Substitutions in a 65-residue minibinder against a bacterial SIGNAL peptide protein

The target, a bacterial SIGNAL peptide protein, presents a mixed surface. Strands and loops form a pocket lined with aromatic and aliphatic side chains, a greasy loop lies beside it, and arginines and lysines are scattered around both. A binder must bury nonpolar surface while still satisfying the charges and exposed backbone groups nearby. Each structure and each outcome below is a prediction model's reading of the interface, not a laboratory measurement.

Target sequence: MRLIKIFVRLLLVSFSLNSFGEFKAEPTDIVGFWLSENKKGVVEIYPKGDAFEGKIVWVKDIYEGKADVKFDIHNPDKSKRKQPLIGLVNLKNFKFDGREWSGGTIYDPQKGKTYKAFMRLSKKDTMKLRGFIGISLFGRTEVWSRQKSATPDSYEKN

Starting binder sequence, the first template: ERLFNFGNDGNGDLDEYAVEILSRFDSKEELYEFLKKEKVDKEFWEELEEMYEAVMKKKAAEAAQ

Folding the sequences together gives this model.
Amino acid sequence: MRLIKIFVRLLLVSFSLNSFGEFKAEPTDIVGFWLSENKKGVVEIYPKGDAFEGKIVWVKDIYEGKADVKFDIHNPDKSKRKQPLIGLVNLKNFKFDGREWSGGTIYDPQKGKTYKAFMRLSKKDTMKLRGFIGISLFGRTEVWSRQKSATPDSYEKN
Amino acid sequence: ERLFNFGNDGNGDLDEYAVEILSRFDSKEELYEFLKKEKVDKEFWEELEEMYEAVMKKKAAEAAQ
């Protein structure tokens, strides 16, 4: 491999990590409950084998009584369209490399689409998650906030 | 509506990540040399060029202030 290609790849990786800010993270720091940027869903991230997975554990419309249940109706696999959104494993195969959790995917049930993704912590309680198609430039970064439970902190009053 | 928002909902989104990566290229020609050298699939080149031009237009507008 030519030295120039190595430096360019390292620059892009390094630039990506620096652009998100950096918290000196350990592998299990990603574990817990995370509120999505638009505050409409909470994902619980947990260890699975040598990787990390995540499942949807809270949906705003269900909690507020605007729906009793929501299903994965846009899933490209028709046999999966009756599975509830609550409990759906939508983050898969993330592995920590010393700086970020990468190599995994995130599934968006509203689009029925799966994105390649990586996650970094900018703070202990703040995650930047970038989902993308093809190369990482064709994506968007969401900022997720750690919660104490499946129910967002803003709704808990005791 | 959407629990999450990743990728092409706002096609050509220039978030902080995209701006920082693309602003490292001094010209469109430098971008093309990189895409060719890294063997980036040609199906991405047109959109990458559009994103790059938007980054440079934004930088020019900011420099004019």

In the starting model, the binder's N-terminal loop (residues 2 to 9) lay along the target's strands. Its Phe6 packed on target Ile106, Tyr115 and Leu129. The binder's three helices leaned on the greasy loop around target Ile135, Leu137 and Phe138, and binder Asp15 formed a salt bridge with target Arg130.

The first mutant carried two substitutions, F4I and F44Y. Phe4, in the N-terminal loop, had packed on target Ser36, Val43, Ile56, Pro109 and Trp144; Phe44, in helix 3, had packed on target Gly134 and Phe138. The predicted effect of F4I with F44Y on binding was neutral, and the template was retained. The pose shifted: Ile4 packed on target Val43, Ile106 and Trp144, and Tyr44 on target Lys116, Ile133 and Gly134. Contacts were exchanged rather than clearly gained, which may explain the balance.

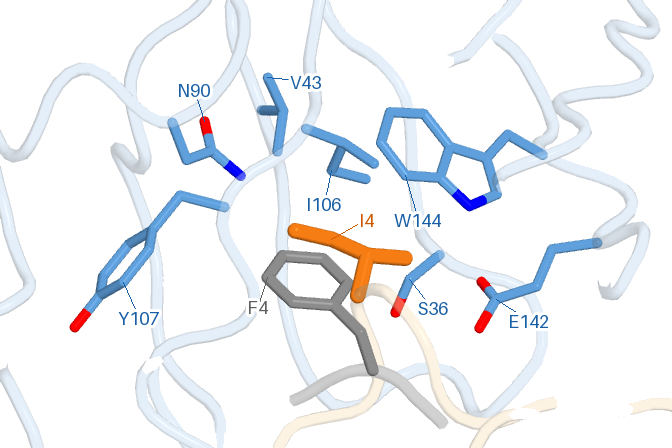
F4I in close-up, with the old side chain gray, the new one orange and target residues including Val43, Ile106 and Trp144 blue. Dashes in these pictures mark polar contacts in a single prediction; the text counts only contacts that most of the models share.

The next mutant changed position 44 alone, by the substitution F44K, again replacing the phenylalanine that packed on target Gly134 and Phe138. Predicted affinity for the target after F44K improved, and the mutant became the template. Lys44 still packed on target Phe138, while binder Glu47 and Met51 lost their contacts with that residue and binder Leu3 gained one with target Ile56. Lysine's long carbon chain can cover a greasy surface while its charge stays in water, a possible but unproven reason for the gain.

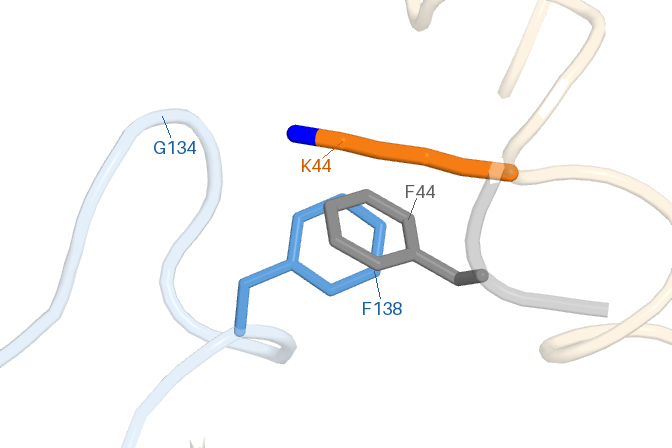
F44K in close-up, with target Gly134 and Phe138.

L22F altered helix 1, where Leu22 packed on target Leu137. The substitution seems to hurt binding, according to the prediction, and the template stayed as it was. Phe22 still packed on target Leu137, but the salt bridge between binder Asp9 and target Lys113 disappeared. The larger aromatic ring may simply have suited this spot less well than leucine.

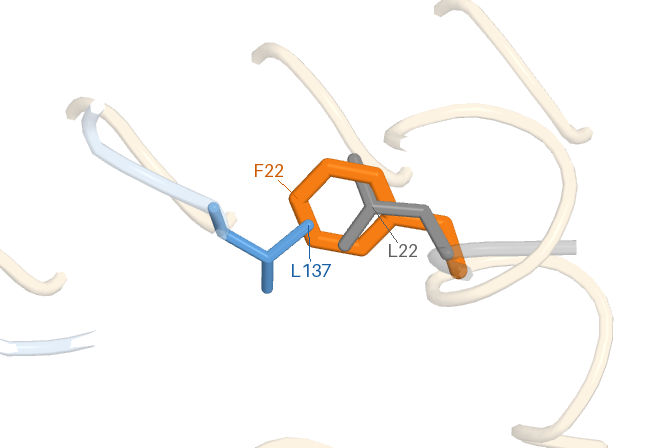
L22F in close-up, with the old binder laid onto the new pose and target Leu137 shown.

A18L lay one helical turn earlier, where the small Ala18 made only slight contact with target Leu137. A18L in the binder is expected to lower affinity for the target, so the mutant was set aside. The model no longer placed the binder with confidence, and new contacts could not be read. Leucine's extra bulk may have crowded a site that had room only for alanine.

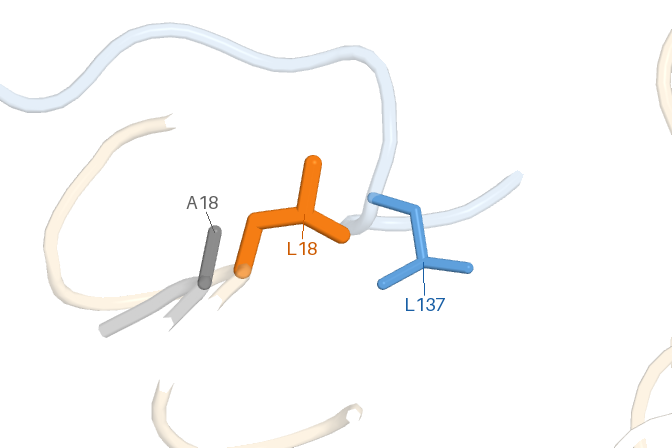
A18L in close-up, with target Leu137.

Another mutant combined L22M, at the leucine packed on target Leu137, with F34I in helix 2, where Phe34 grazed target Ile135 and Leu137. The predicted effect of the pair on binding was strongly detrimental, and the template was kept. No reliable placement remained from which to describe Met22 or Ile34. Both new residues were nonpolar, so loss of greasy character does not explain the result, and the two substitutions cannot be separated.

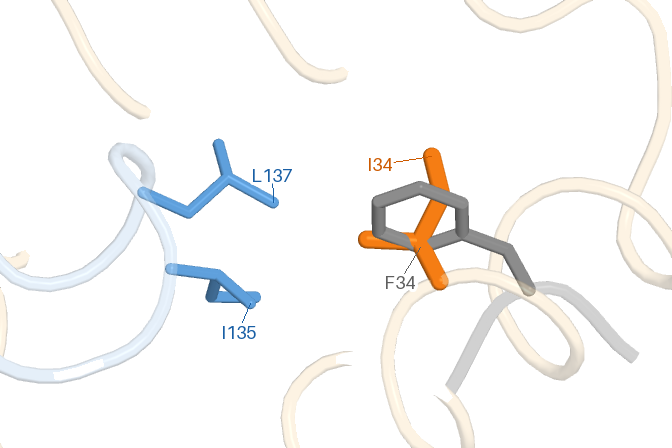
F34I in close-up, with the variant laid onto the earlier design's pose and target Ile135 and Leu137 shown.

L3F and L48Q were then introduced together. Leu3, in the N-terminal loop, made a backbone hydrogen bond to target Ser36 and packed on target Lys40, Ile56 and Val59; Leu48, in helix 3, packed on target Leu137 and Phe138. Predicted affinity after L3F with L48Q was reduced, and the template did not change. Phe3 kept the earlier contacts and added target Asn38, Leu85 and Pro109, whereas Gln48 kept only Phe138. A polar side chain on a greasy patch may have cost more than the larger ring returned, although the pair leaves this open.

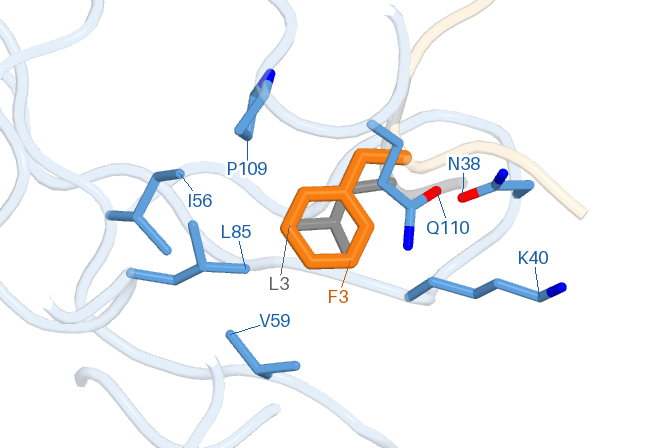
L3F in close-up, with target residues including Asn38, Ile56, Val59, Leu85 and Pro109.

The following mutant paired D15N with F34M. Asp15, in the loop before helix 1, held the salt bridge to target Arg130, and Phe34 was the residue grazing target Ile135 and Leu137. The pair seems to hurt binding badly in the prediction, and the template was retained. No dependable pose remained. Asparagine has no charge to pair with arginine, a likely contributor, but F34M may have shared the blame.

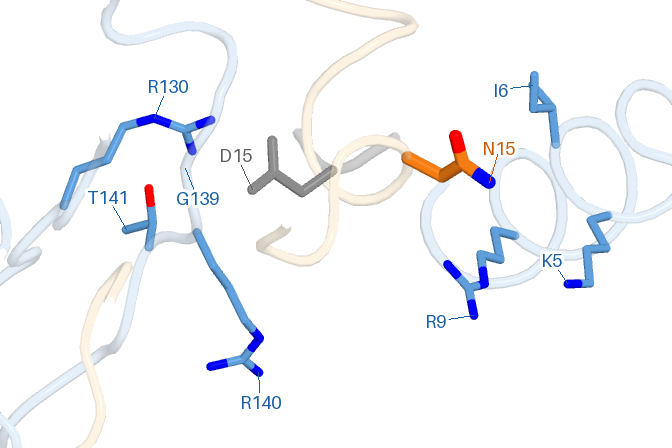
D15N in close-up, with the variant laid onto the earlier design's pose and target residues including Arg130, Gly139 and Thr141 shown.

K58Q fell in helix 3, where Lys58 had no steady contact with the target. K58Q in the binder is expected to leave affinity for the target essentially intact, and the template stayed in place. Gln58 brushed target Leu10 and Ser14, and binder Glu20 gained a salt bridge with target Arg120. So peripheral a position probably had little to lose or gain.

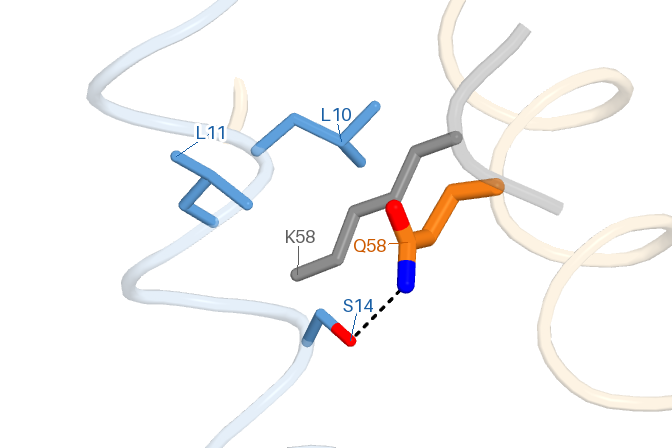
K58Q in close-up, with target Leu10, Leu11 and Ser14.

D15L returned to the aspartate paired with target Arg130, this time as a single substitution. The predicted effect of D15L on binding was strongly detrimental, and the mutant was not carried forward. Again the binder had no confident placement. Leucine cannot form a salt bridge, and with no second substitution present, this result ties a large predicted loss to position 15 itself.

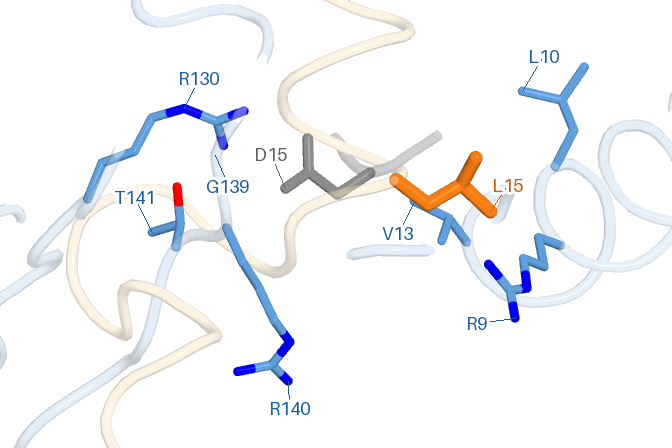
D15L in close-up, with the variant laid onto the earlier design's pose and target residues including Val13, Arg130 and Gly139 shown.

E47R reversed the charge at a helix 3 position that, in this template, had no steady contact with the target. Predicted affinity for the target after E47R was about unchanged, and the template was kept. Arg47 made no steady contact either, which fits the small effect.

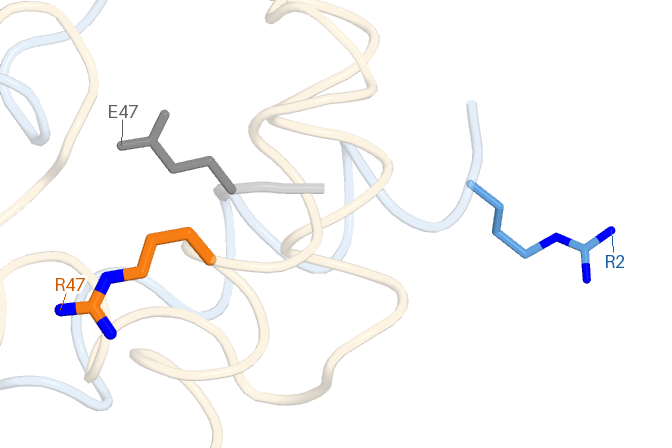
E47R in close-up, with target Arg2.

L3Y placed another aromatic residue at position 3, where Leu3 had its backbone hydrogen bond to target Ser36 and its packing on target Lys40, Ile56 and Val59. The substitution seems to hurt binding in the prediction, and the template remained. Tyr3 kept the Ser36 bond, gained a hydrogen bond to target Asp61, and packed on target Leu85 and Gln110, but lost Ile56. Binder Phe6 also lost target Gly131 and Glu142. The bulkier side chain may have disturbed its neighbors by more than its new contacts repaid.

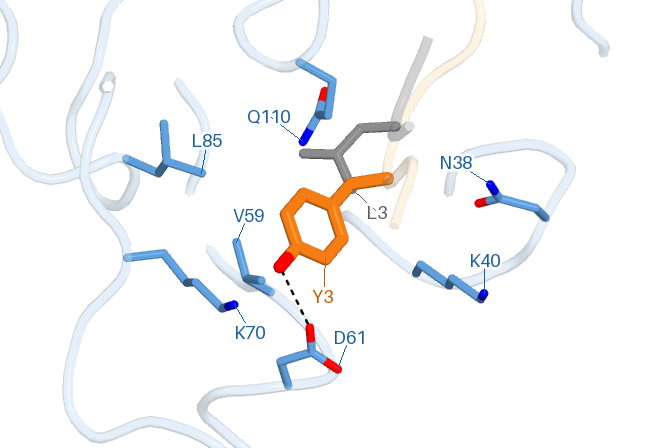
L3Y in close-up, with target residues including Lys40, Val59, Asp61, Leu85 and Gln110.

D9P and L48A came together. Asp9, in the N-terminal loop, formed a salt bridge with target Lys113, and Leu48 packed on target Leu137 and Phe138. D9P with L48A is expected to raise affinity for the target, and this mutant became the template. Pro9 packed on target Phe138 and Gly139, Ala48 kept Phe138, and binder Met51 gained Leu137. Exchanging a charge for a nonpolar residue beside Phe138 may have helped, but the pair does not show which substitution mattered.

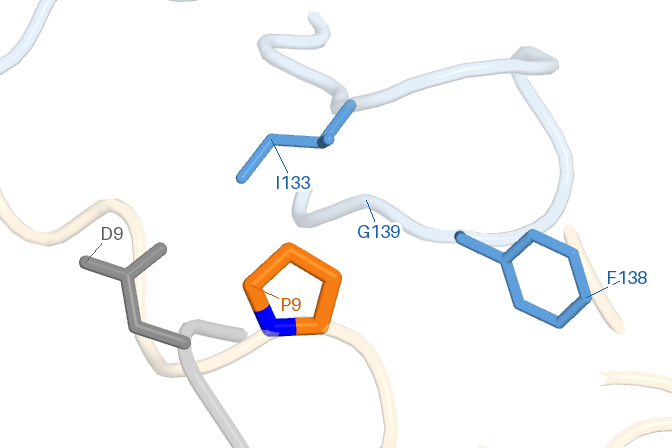
D9P in close-up, with the old binder laid onto the new pose and target Ile133, Phe138 and Gly139 shown.

L35E put a charge in helix 2, where Leu35 lightly touched target Ile135. The predicted effect of L35E on binding was strongly detrimental, and the template was retained. Glu35 had no steady contact, and at the far loop binder Arg2 lost its salt bridge with target Asp108. A charge is a poor replacement for a greasy side chain, yet so slight an original contact does not account for so large a loss.

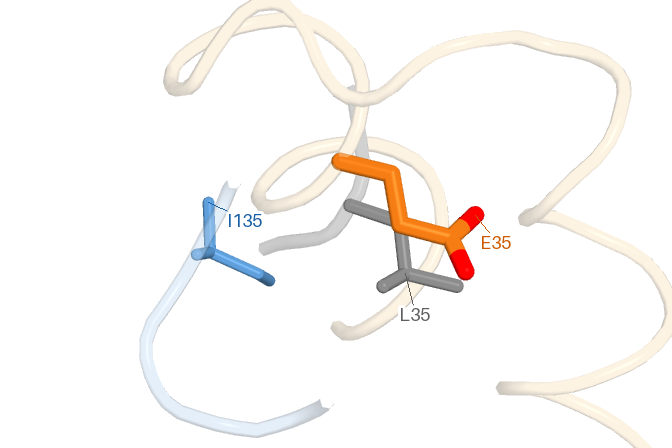
L35E in close-up, with target Ile135.

G7K gave a side chain to Gly7, a loop residue that only skimmed target Arg140. Predicted affinity for the target after G7K improved, and the mutant became the template. Lys7 lightly touched target Tyr115 and Arg140. Binder Asn8 gained target Phe138 and Gly139, while binder Asn5 lost its packing on Arg140. These mixed changes do not clearly explain the gain, particularly with a lysine so near an arginine.

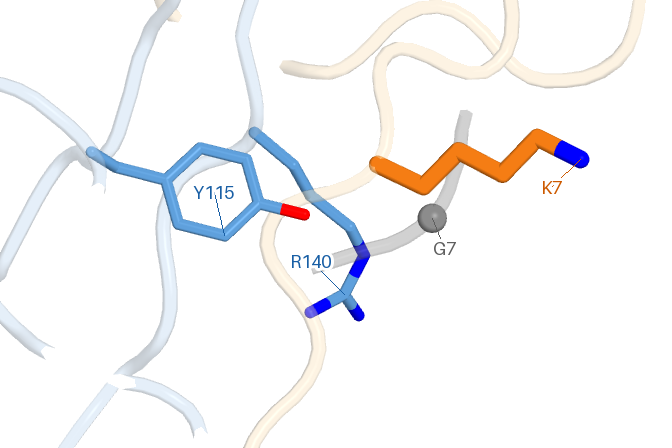
G7K in close-up, with target Tyr115 and Arg140.

F34Y tested helix 2 singly, at the phenylalanine that now packed on target Ile135. The substitution seems to hurt binding, by the model's estimate, and the template was unchanged. Tyr34 still packed on Ile135. The added polar hydroxyl may have suited this greasy contact poorly.

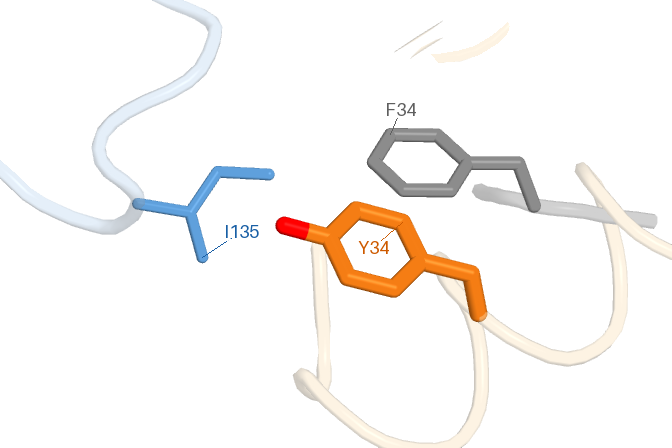
F34Y in close-up, with target Ile135.

The next mutant rebuilt much of the N-terminal loop with L3G, N5P, F6Y and N8G. Leu3 had bonded through its backbone to target Ser36 and packed on target Lys40 and Val59; Asn5 had backbone hydrogen bonds to target Arg140 and Glu142; Phe6 packed on target Ile106, Tyr115, Leu129, Gly131 and Glu142; Asn8 packed on target Phe138 and Gly139. The four together are expected to raise affinity for the target, and the mutant became the template. Gly3 made backbone hydrogen bonds to target Asn38 and Gln110. Pro5 made one to Ser36 and packed on target Trp144. Tyr6 kept all of Phe6's packing and added side-chain hydrogen bonds to the backbone of Gly131 and Arg140, whereas Gly8 made only light contact. Tyrosine's combination of ring and hydroxyl plausibly helped, but the gain belongs to the set.

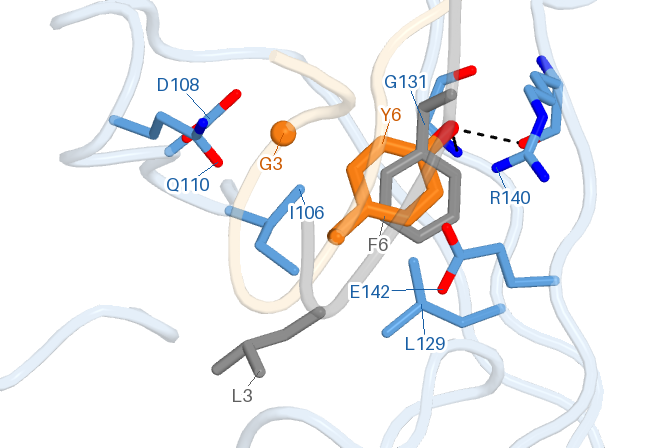
F6Y and L3G in close-up, with the old binder laid onto the new pose and target residues including Ile106, Gln110, Leu129, Gly131 and Arg140 shown.

E33D shortened an acidic side chain in helix 2 that had no steady contact with the target. The predicted effect of E33D on binding was neutral, and the template was kept. Asp33 also made no steady contact, and its charge was the same, so little change would be expected.

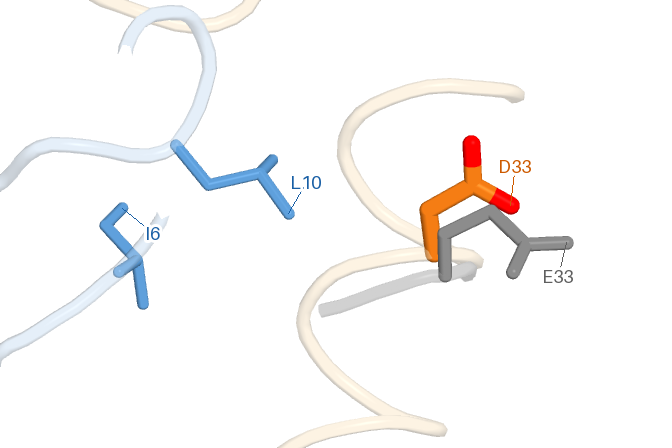
E33D in close-up, with target Ile6 and Leu10.

Four substitutions followed at once: G3N, S23D, R24F and E38W. Gly3 held backbone hydrogen bonds to target Asn38 and Gln110, Ser23 had no steady contact, Arg24 skimmed target Leu12 and Val13, and Glu38 packed on target Ile135. Predicted affinity after the four was greatly reduced, and the template stayed. The binder was no longer placed reliably, so neither the contacts nor the responsible substitution could be identified.

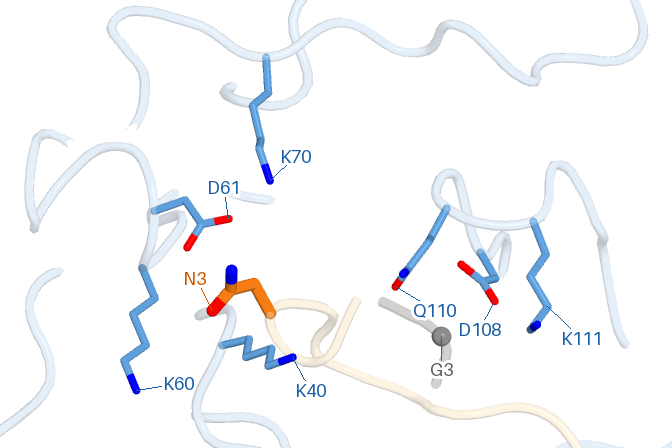
G3N in close-up, with the variant laid onto the earlier design's pose and target residues including Lys40, Asp61, Asp108 and Gln110 shown.

P5Y was combined with F25L. Pro5 had its backbone hydrogen bond to target Ser36 and its packing on target Trp144; Phe25, in a loop between helices, had no steady contact. The pair seems to hurt binding in the prediction, and the template was not replaced. The pose shifted. Tyr5 packed on target Asn38 and Gln110 instead, and binder Gly3 lost its hydrogen bond to Gln110. The larger tyrosine may have displaced the loop, though F25L cannot be excluded.

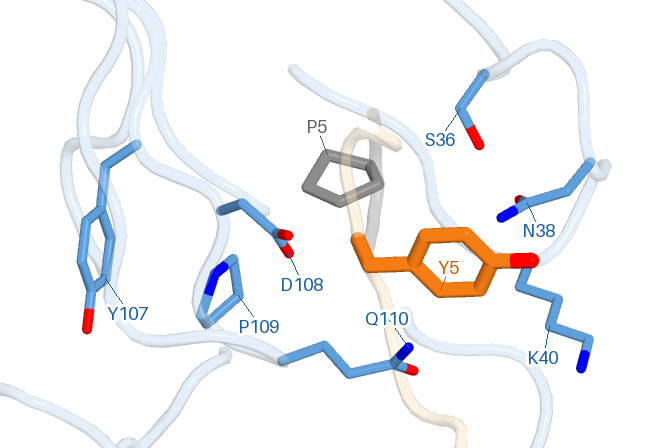
P5Y in close-up, with target residues including Ser36, Asn38, Pro109 and Gln110.

The best design overall was the mutant that introduced L3G, N5P, F6Y and N8G, which also carried F44K, D9P, L48A and G7K from earlier templates. It was predicted to bind far better than the starting design, with a confidently modelled interface.

Final binder sequence: ERGFPYKGPGNGDLDEYAVEILSRFDSKEELYEFLKKEKVDKEKWEEAEEMYEAVMKKKAAEAAQ

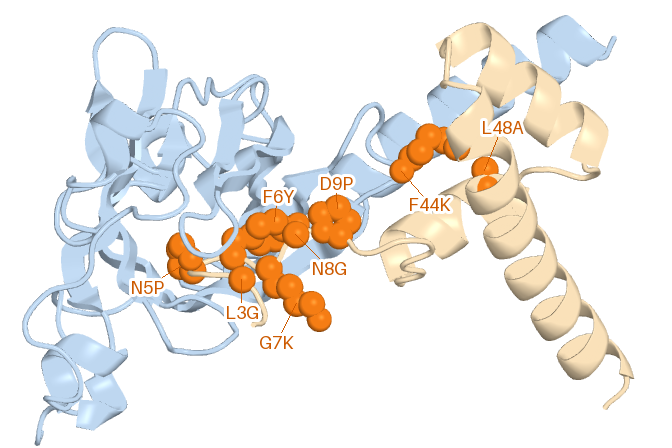
The whole final complex, with the target pale blue, the binder pale orange and side chains that differ from the start shown as orange spheres.

Taken together, the predictions favor a binder that meets this target with a close-fitting N-terminal loop and a largely nonpolar helical face. In the loop, position 6 carried the most extensive packing and appears to want an aromatic ring, with tyrosine adding hydrogen bonds to the target's backbone. Position 3 favored a small residue: phenylalanine, tyrosine and asparagine all appeared in weaker mutants, although only tyrosine was tested alone. Proline at positions 5 and 9 belonged to improved designs, but always alongside other substitutions. Lysine at position 7 helped by itself, for reasons the contacts leave unclear.

Position 15 needs an acidic side chain for target Arg130; the uncharged leucine alone was predicted to be very costly. Against target Ile135, Leu137 and Phe138, the predictions favored keeping leucine at 22, phenylalanine at 34, leucine at 35 and alanine at 18. Position 44 accepted lysine, and position 48 accepted alanine within an improved pair. The changes to avoid are added bulk at 18, a charge at 35, a polar hydroxyl at 34 and loss of the acid at 15. Positions 33, 47 and 58 tolerated the single substitutions tried, and offer little leverage on binding in these models.